Side-chain substitutions in a minibinder against a Legionella UPF0235 protein

The site on the Legionella UPF0235 protein NCTC12000_02916 posed a problem of mixed chemistry. Hydrophobic side chains from a helix, a strand and adjoining loops lay beside a glutamate, an asparagine and a histidine, so a binder had to cover nonpolar surface without leaving polar groups unpartnered. All structures and outcomes described here were model predictions, and none was tested experimentally.

Target sequence: MWFKIIHPHVEIAIYAKPNAKKTKLMAISDDRLHIALHAKPQEGEANNELLFFISQFFKIPKTQIELIKGKSSRHKLIRLPLSESVFCFLNNPKI

Starting binder, 88 residues: DEEEEELEKVYKLMFKAYRYINILKKAGKMDAEVEKLLKRLRRYIREFSSMEESSPDFIEELKRMKRELKELIEKLEKLVKKIKKEEQ

The two are predicted to dock like this:
Amino acid sequence: MWFKIIHPHVEIAIYAKPNAKKTKLMAISDDRLHIALHAKPQEGEANNELLFFISQFFKIPKTQIELIKGKSSRHKLIRLPLSESVFCFLNNPKI
Amino acid sequence: DEEEEELEKVYKLMFKAYRYINILKKAGKMDAEVEKLLKRLRRYIREFSSMEESSPDFIEELKRMKRELKELIEKLEKLVKKIKKEEQ
């Protein structure tokens, strides 16, 4: 399962693909969200682009989104608060 | 443990309520009654997200929310069944 609710947050497992022409949600697998990042693979650039994308996607301030694992890996784990937009996506995830 | 089980039951009921609301939305049935039920669901989500696990009433508040969500779901279910009857 690509998410786990740990009240009052959710943890989301991500496979990040840097060097993309456009940042987007590419696919949803059983165990990960696959996200293309328009950023160089350097840790700081890719991670900032990811957090910004998640912030815009869920309409959550970037400061409330935490990268808890995978700072230097394509396999990342983020933590964010439960919100209505998050609940809607978890229930019916669509690209 | 009991806390994790009640938390899971509550958020699963919230998911179920949203699925019914999405059915009603796709059917063009977002009238004033459905909007009120959606506003109630939004309040439950905010309450759920802000609950303090250290509160002495935490488990009882989860159980209350679970009961109220079941009532909300029953109302939504009736509205969805009404759409299906009209299609028959």
């Amino acid at each position: 399962m690509w998410f786990k609710i740990i009240h009052p947050h959710v943890e989301i497992a991500i496979y990040a693909k840097p060097n993309a022409k456009k940042t987007k949600l590419m696919a949803i697998s059983d165990d990960r969200l696959h996200i293309a990042l328009h950023a160089k693979p350097q840790e700081g650039e890719a991670n900032n682009e990811l957090l910004f994308f998640i912030s815009q996607f869920f309409k959550i301030p970037k400061t409330q989104i935490e990268l808890i694992k995978g700072k230097s890996s394509r396999h990342k784990l983020i933590r964010l608060p439960l919100s209505e937009s998050v609940f809607c996506f978890l229930n019916n995830p669509k690209i | 443990d009991e806390e994790e089980e009640e938390l899971e039951k509550v958020y699963k009921l919230m998911f179920k309520a949203y699925r019914y609301i999405n059915i009603l939305k796709k059917a063009g049935k977002m009238d004033a009654e459905v909007e009120k039920l959606l506003k109630r669901l939004r309040r439950y989500i905010r309450e759920f997200s802000s609950m303090e696990e250290s509160s002495p009433d935490f488990i009882e508040e989860l159980k209350r929310m679970k009961r109220e969500l079941k009532e909300l779901i029953e109302k939504l279910e009736k509205l969805v069944k009404k759409i299906k009857k009209e299609e028959q």

The starting binder placed L7, Y11, M14, F15 and Y18 of helix 1, and R42, I45, F48 and S49 of helix 2, against the target. Its loop residue E53 and helix 3 residue F58 both reached target H7. Each step made substitutions in the template, the best design up to that point, and was compared with it.

Step 1. L38E left predicted affinity about level. Neither leucine nor glutamate at this helix 2 position made steady contact with the target, which probably explained the tolerance for a new charge. Elsewhere, binder Y18 lost its hydrogen bond to target E84 and gained packing against target N91. The template was retained.

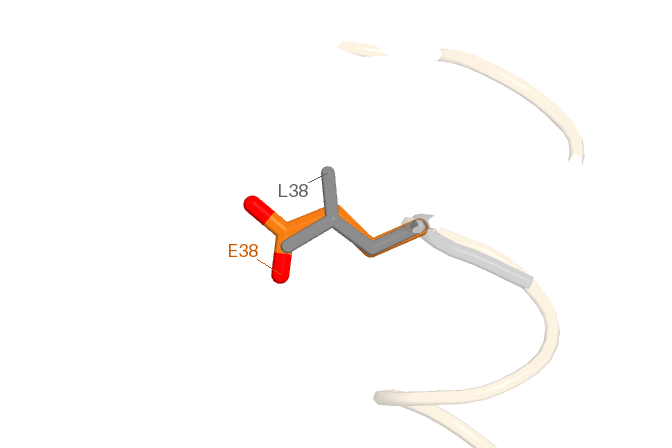
L38E with the old binder overlaid on the new pose, the old side chain gray and the new one orange; target residues, blue in the close-ups, are too distant to be drawn here. In every panel, a dashed line is a polar contact in that particular model; only those that persist from model to model count as bonds in the text.

Step 2. The F15L/F48L variant was predicted to bind less tightly than the template. Binder F15 had packed against target F87, L90 and N91, while F48 had covered target H7 and L82 and formed a backbone hydrogen bond with H7. The variant could not be placed reliably on the target. Leucine may have been too small to replace either ring, but the two effects were not separable.

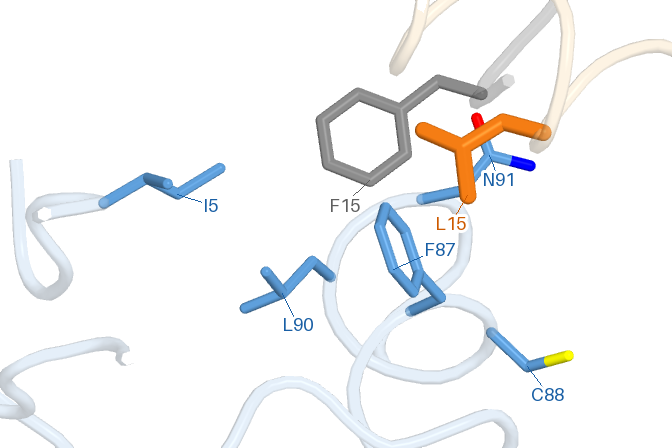
F15L with target I5, F87, C88, L90 and N91.

Step 3. In the model, F48I appeared to make the binder worse at binding. No dependable binding mode emerged, and this time the loss could be assigned to position 48 alone. Isoleucine preserved hydrophobicity, suggesting that the surface at target H7 and L82 also needed the breadth of a flat ring.

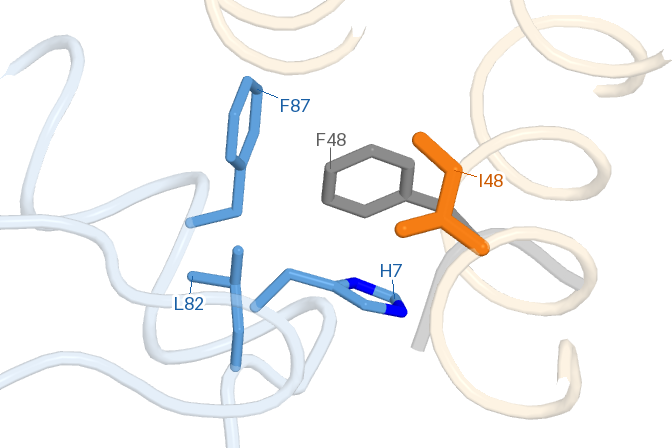
F48I with target H7, L82 and F87.

Step 4. Against the template, R19K/F48T was computed to be weaker. Binder R19, on helix 1, had only grazed target N91, and lysine conserved its charge. The small, polar threonine in place of the ring against target H7 was therefore the likelier cause, although the placement was too uncertain to show new contacts.

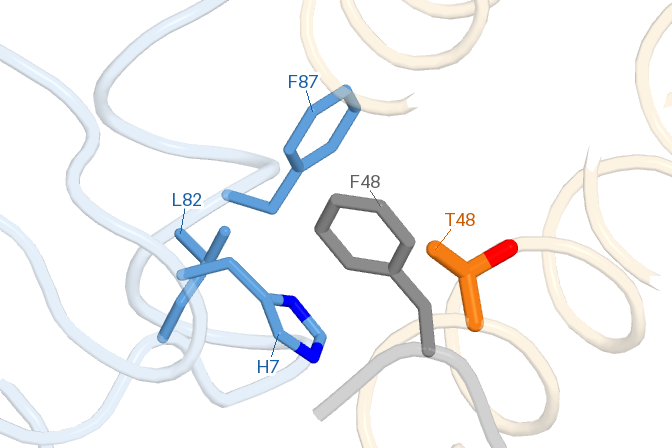
F48T with target H7, L82 and F87.

Step 5. The predicted effect of R42Y/S49M was detrimental. Binder R42 had packed against target E84 and formed a salt bridge with it, and S49 had hydrogen-bonded to the backbone of target L82. Tyrosine lacked the charge and methionine the hydroxyl. Either loss could have contributed, and the modelled complex was unreliable.

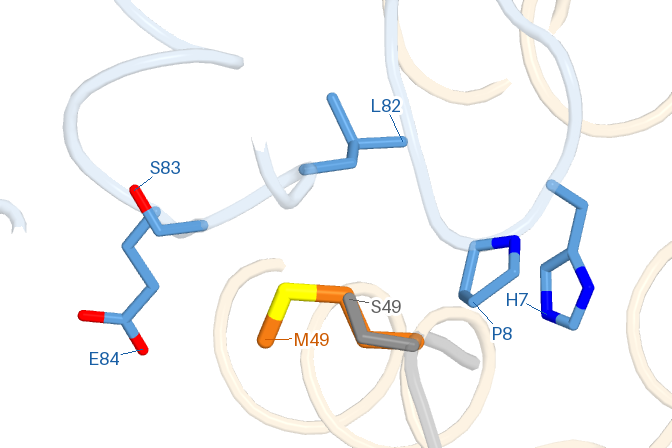
S49M with target H7, P8, L82, S83 and E84.

Step 6. R42N/F48L lowered predicted affinity. The short, neutral asparagine could not reproduce the salt bridge to target E84, and leucine again removed the ring beside target H7 and L82. No convincing arrangement was found, and the starting design remained the template.

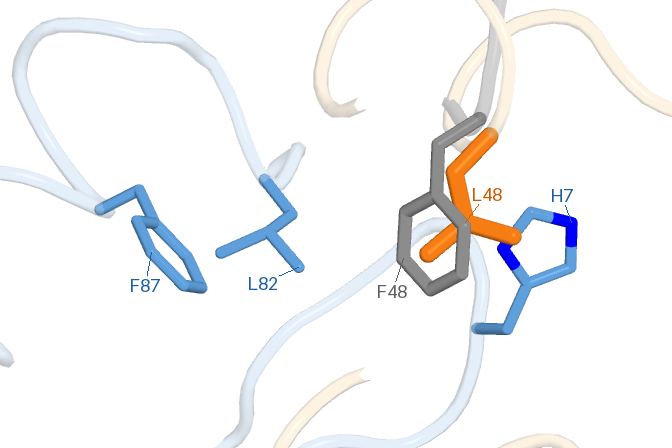
F48L with target H7, L82 and F87.

Step 7. The I45F/S50R variant was predicted to bind more tightly and became the template. Binder I45 had packed against target E84 and F87, and phenylalanine extended this coverage to S83. Position 50 had no steady target contact before or after, so the larger ring was the more plausible source of the gain, although it was not tested alone. Elsewhere, binder Y11 gained a hydrogen bond to target H7 and packing on L82, and binder F15 gained a backbone hydrogen bond to target N91. Binder F48 and S49 lost their packing and hydrogen bond, respectively, at target L82, and binder E53 lost its hydrogen bond to target H7.

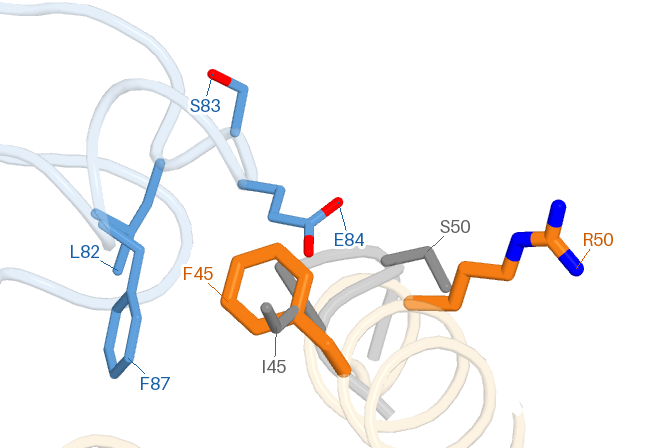
I45F/S50R with target L82, S83, E84 and F87.

Step 8. In the model, Y11I appeared to make the binder far better at binding, and it was carried forward. The tyrosine had packed against target I5, H7, L82 and F87 and hydrogen-bonded to H7, whereas isoleucine touched only I5. The lost contacts did not explain the gain. Possibly the compact side chain relieved crowding and let neighboring rings settle against the target.

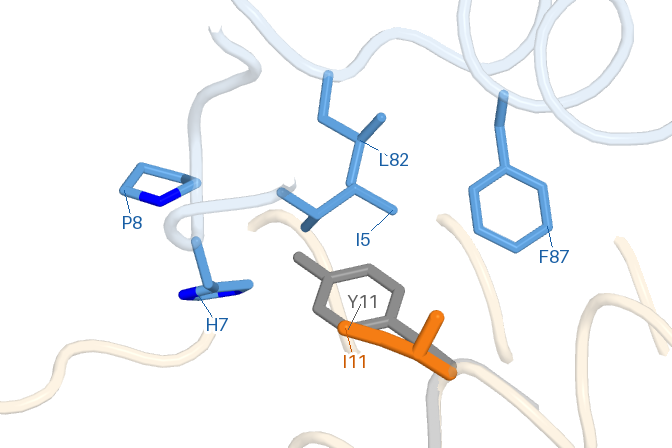
Y11I with target I5, H7, P8, L82 and F87.

Step 9. Against the updated template, L7Y/F15I was computed to be far weaker. Binder L7 had rested on target H7, and F15 by then spanned target I5, F87, L90 and N91. The variant had no trustworthy placement. Tyrosine may have crowded the histidine, or isoleucine may have underfilled the broad hydrophobic patch.

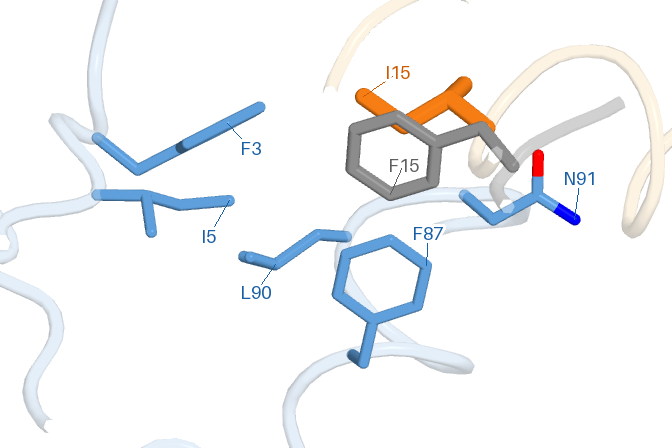
F15I with target F3, I5, F87, L90 and N91.

Step 10. The predicted effect of F15M/F45I was strongly detrimental. It removed two binder rings that both packed against target F87, one of them by reversing a substitution from step 7. Flexible methionine and smaller isoleucine presumably covered that residue less well, but the complex was too uncertain to confirm this.

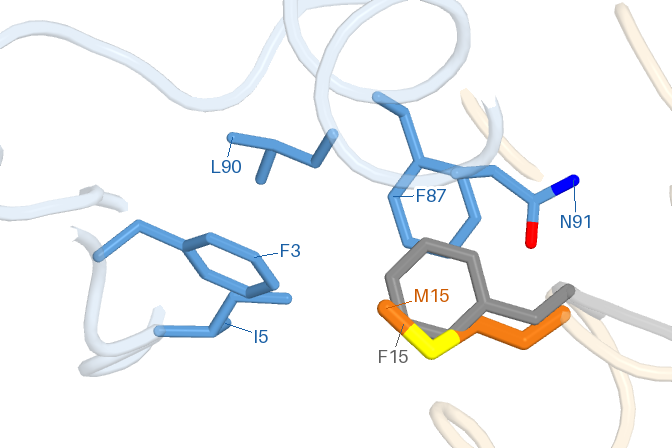
F15M with target F3, I5, F87, L90 and N91.

Step 11. Y18N/R19Y lowered predicted affinity sharply. Binder Y18 had hydrogen-bonded to target E84 and packed against E84, F87 and C88, whereas asparagine packed only against N91. Binder R19 had hydrogen-bonded to target N91 in this template, but tyrosine merely brushed it. Binder F15 also lost its backbone hydrogen bond to target N91, and binder F45 its packing on target S83. New contacts at target H7 and L82 did not compensate, suggesting that the hold on the target helix mattered more.

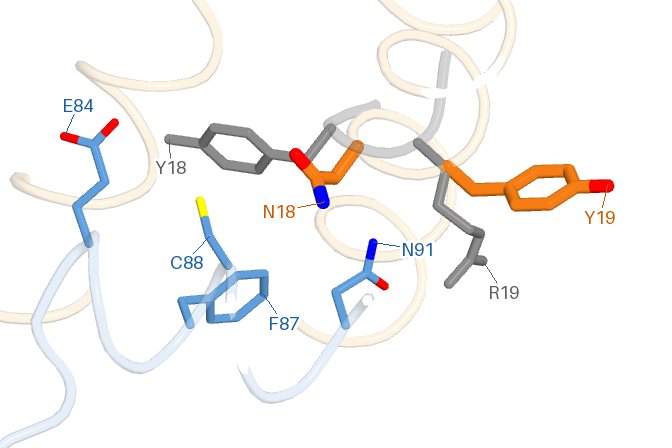
Y18N/R19Y with target E84, F87, C88 and N91.

Step 12. The K26L/F48I variant was predicted to bind far less tightly. Binder K26, on helix 1, had lain near target K94, so leucine should have removed a repulsion between like charges. Any benefit was probably masked by losing the ring against target H7, already costly in step 3. The binding mode was again unresolved.

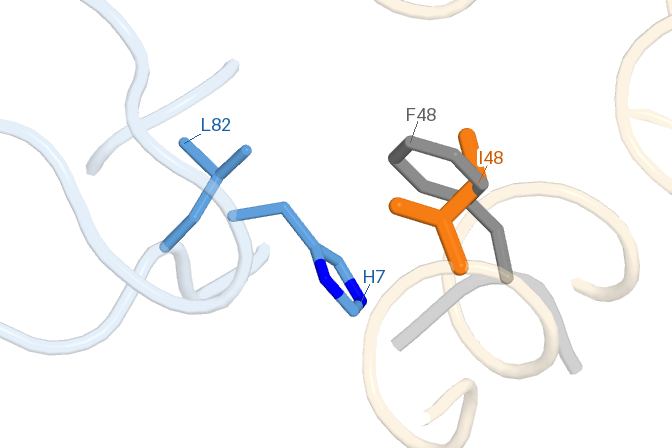
F48I with target H7 and L82.

Step 13. In the model, S49V/E61Q appeared to improve binding, and the variant became the template. Valine, like serine in the preceding template, only skimmed target H7, P8 and L82, and position 61 on helix 3 had no steady target contact in either form. The gain may have been indirect: binder F45 added packing on target L82, while binder E53 regained its hydrogen bond to target H7 and binder F58 its packing there. Neither substitution could be credited alone.

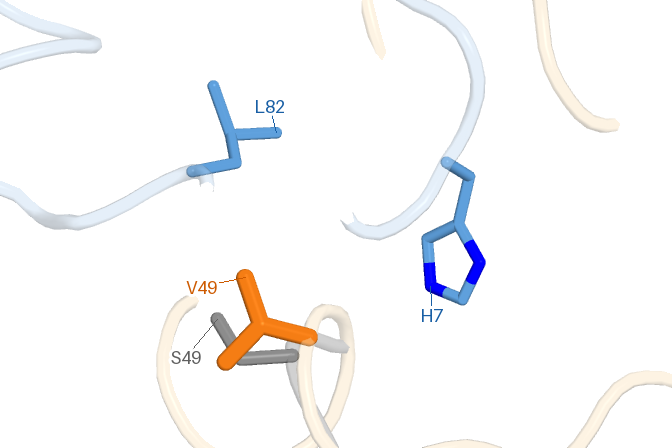
S49V with target H7 and L82.

Step 14. Against the template, E53P/K84L was computed to be roughly equivalent and was not adopted. Proline in the binder loop exchanged a hydrogen bond to target H7 for packing against it, suggesting that this bond was replaceable. Binder position 84, on helix 3, stayed clear of the target, and binder F15 lost its packing on target I5.

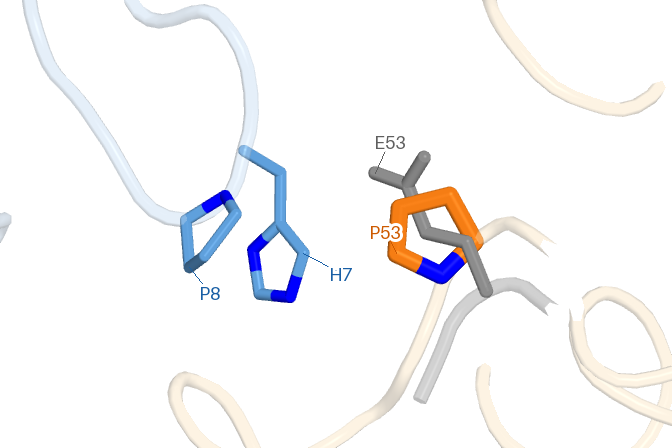
E53P with target H7 and P8.

Step 15. The predicted effect of F15Y/R42K was strongly detrimental. Tyrosine kept its contacts with target F87 and N91 but lost those with I5 and L90, perhaps because its hydroxyl suited that nonpolar surface poorly. Lysine still packed against target E84 but formed no salt bridge, despite its charge. Binder E53 gained packing on target H7, but two conservative substitutions had each given up an interaction, and their costs could not be separated.

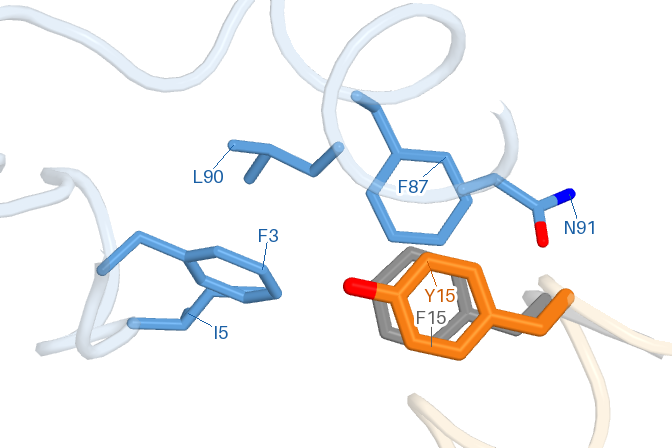
F15Y with target F3, I5, F87, L90 and N91.

Step 16. R19M/E53N left predicted affinity about level, and the template was retained. Methionine gave up the hydrogen bond to target N91 and hardly touched that residue, while asparagine still hydrogen-bonded to target H7, through the histidine's backbone. Both binder positions thus appeared tolerant, which pointed toward Y18N as the main liability in step 11.

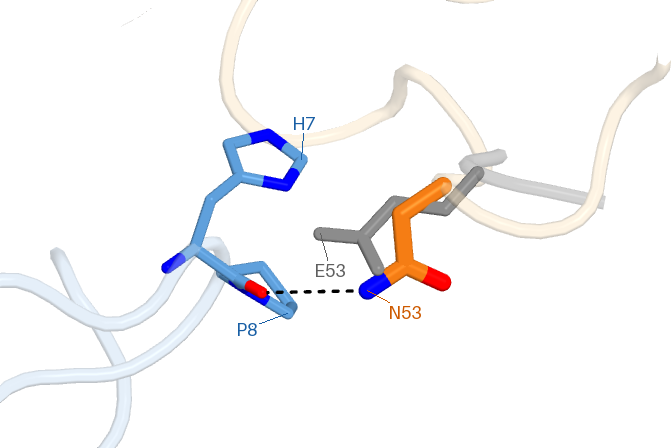
E53N with target H7 and P8.

The best design overall came from step 13 and carried Y11I/I45F/S49V/S50R/E61Q. It was predicted to bind far better than the starting design, with a confidently modelled interface.

Final binder: DEEEEELEKVIKLMFKAYRYINILKKAGKMDAEVEKLLKRLRRYFREFVRMEESSPDFIEQLKRMKRELKELIEKLEKLVKKIKKEEQ

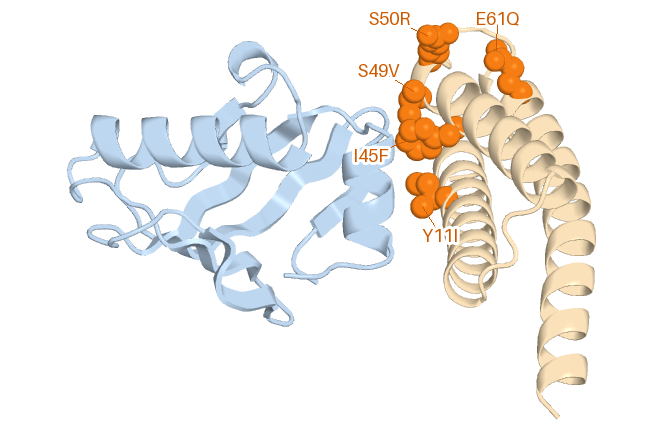
The whole final complex, with the target pale blue, the binder pale orange and the side chains that differ from the start shown as orange spheres.

Overall, the predictions favored surrounding target F87 with binder M14, F15, Y18 and F45, and covering target H7 with binder F48, supported by L7 and F58. Target E84 was best served by the hydroxyl of binder Y18 and the salt bridge from binder R42. Single substitutions gave the clearest preferences: phenylalanine over isoleucine at binder position 48, and compact isoleucine over tyrosine at position 11, facing target I5. Paired substitutions also favored phenylalanine at binder positions 15 and 45 and were compatible with valine at 49, while positions 19, 38, 53 and 84 tolerated change. The predictions argued against shrinking the rings at binder positions 15, 18, 45 and 48, adding a hydroxyl at 15, or replacing R42, even with lysine.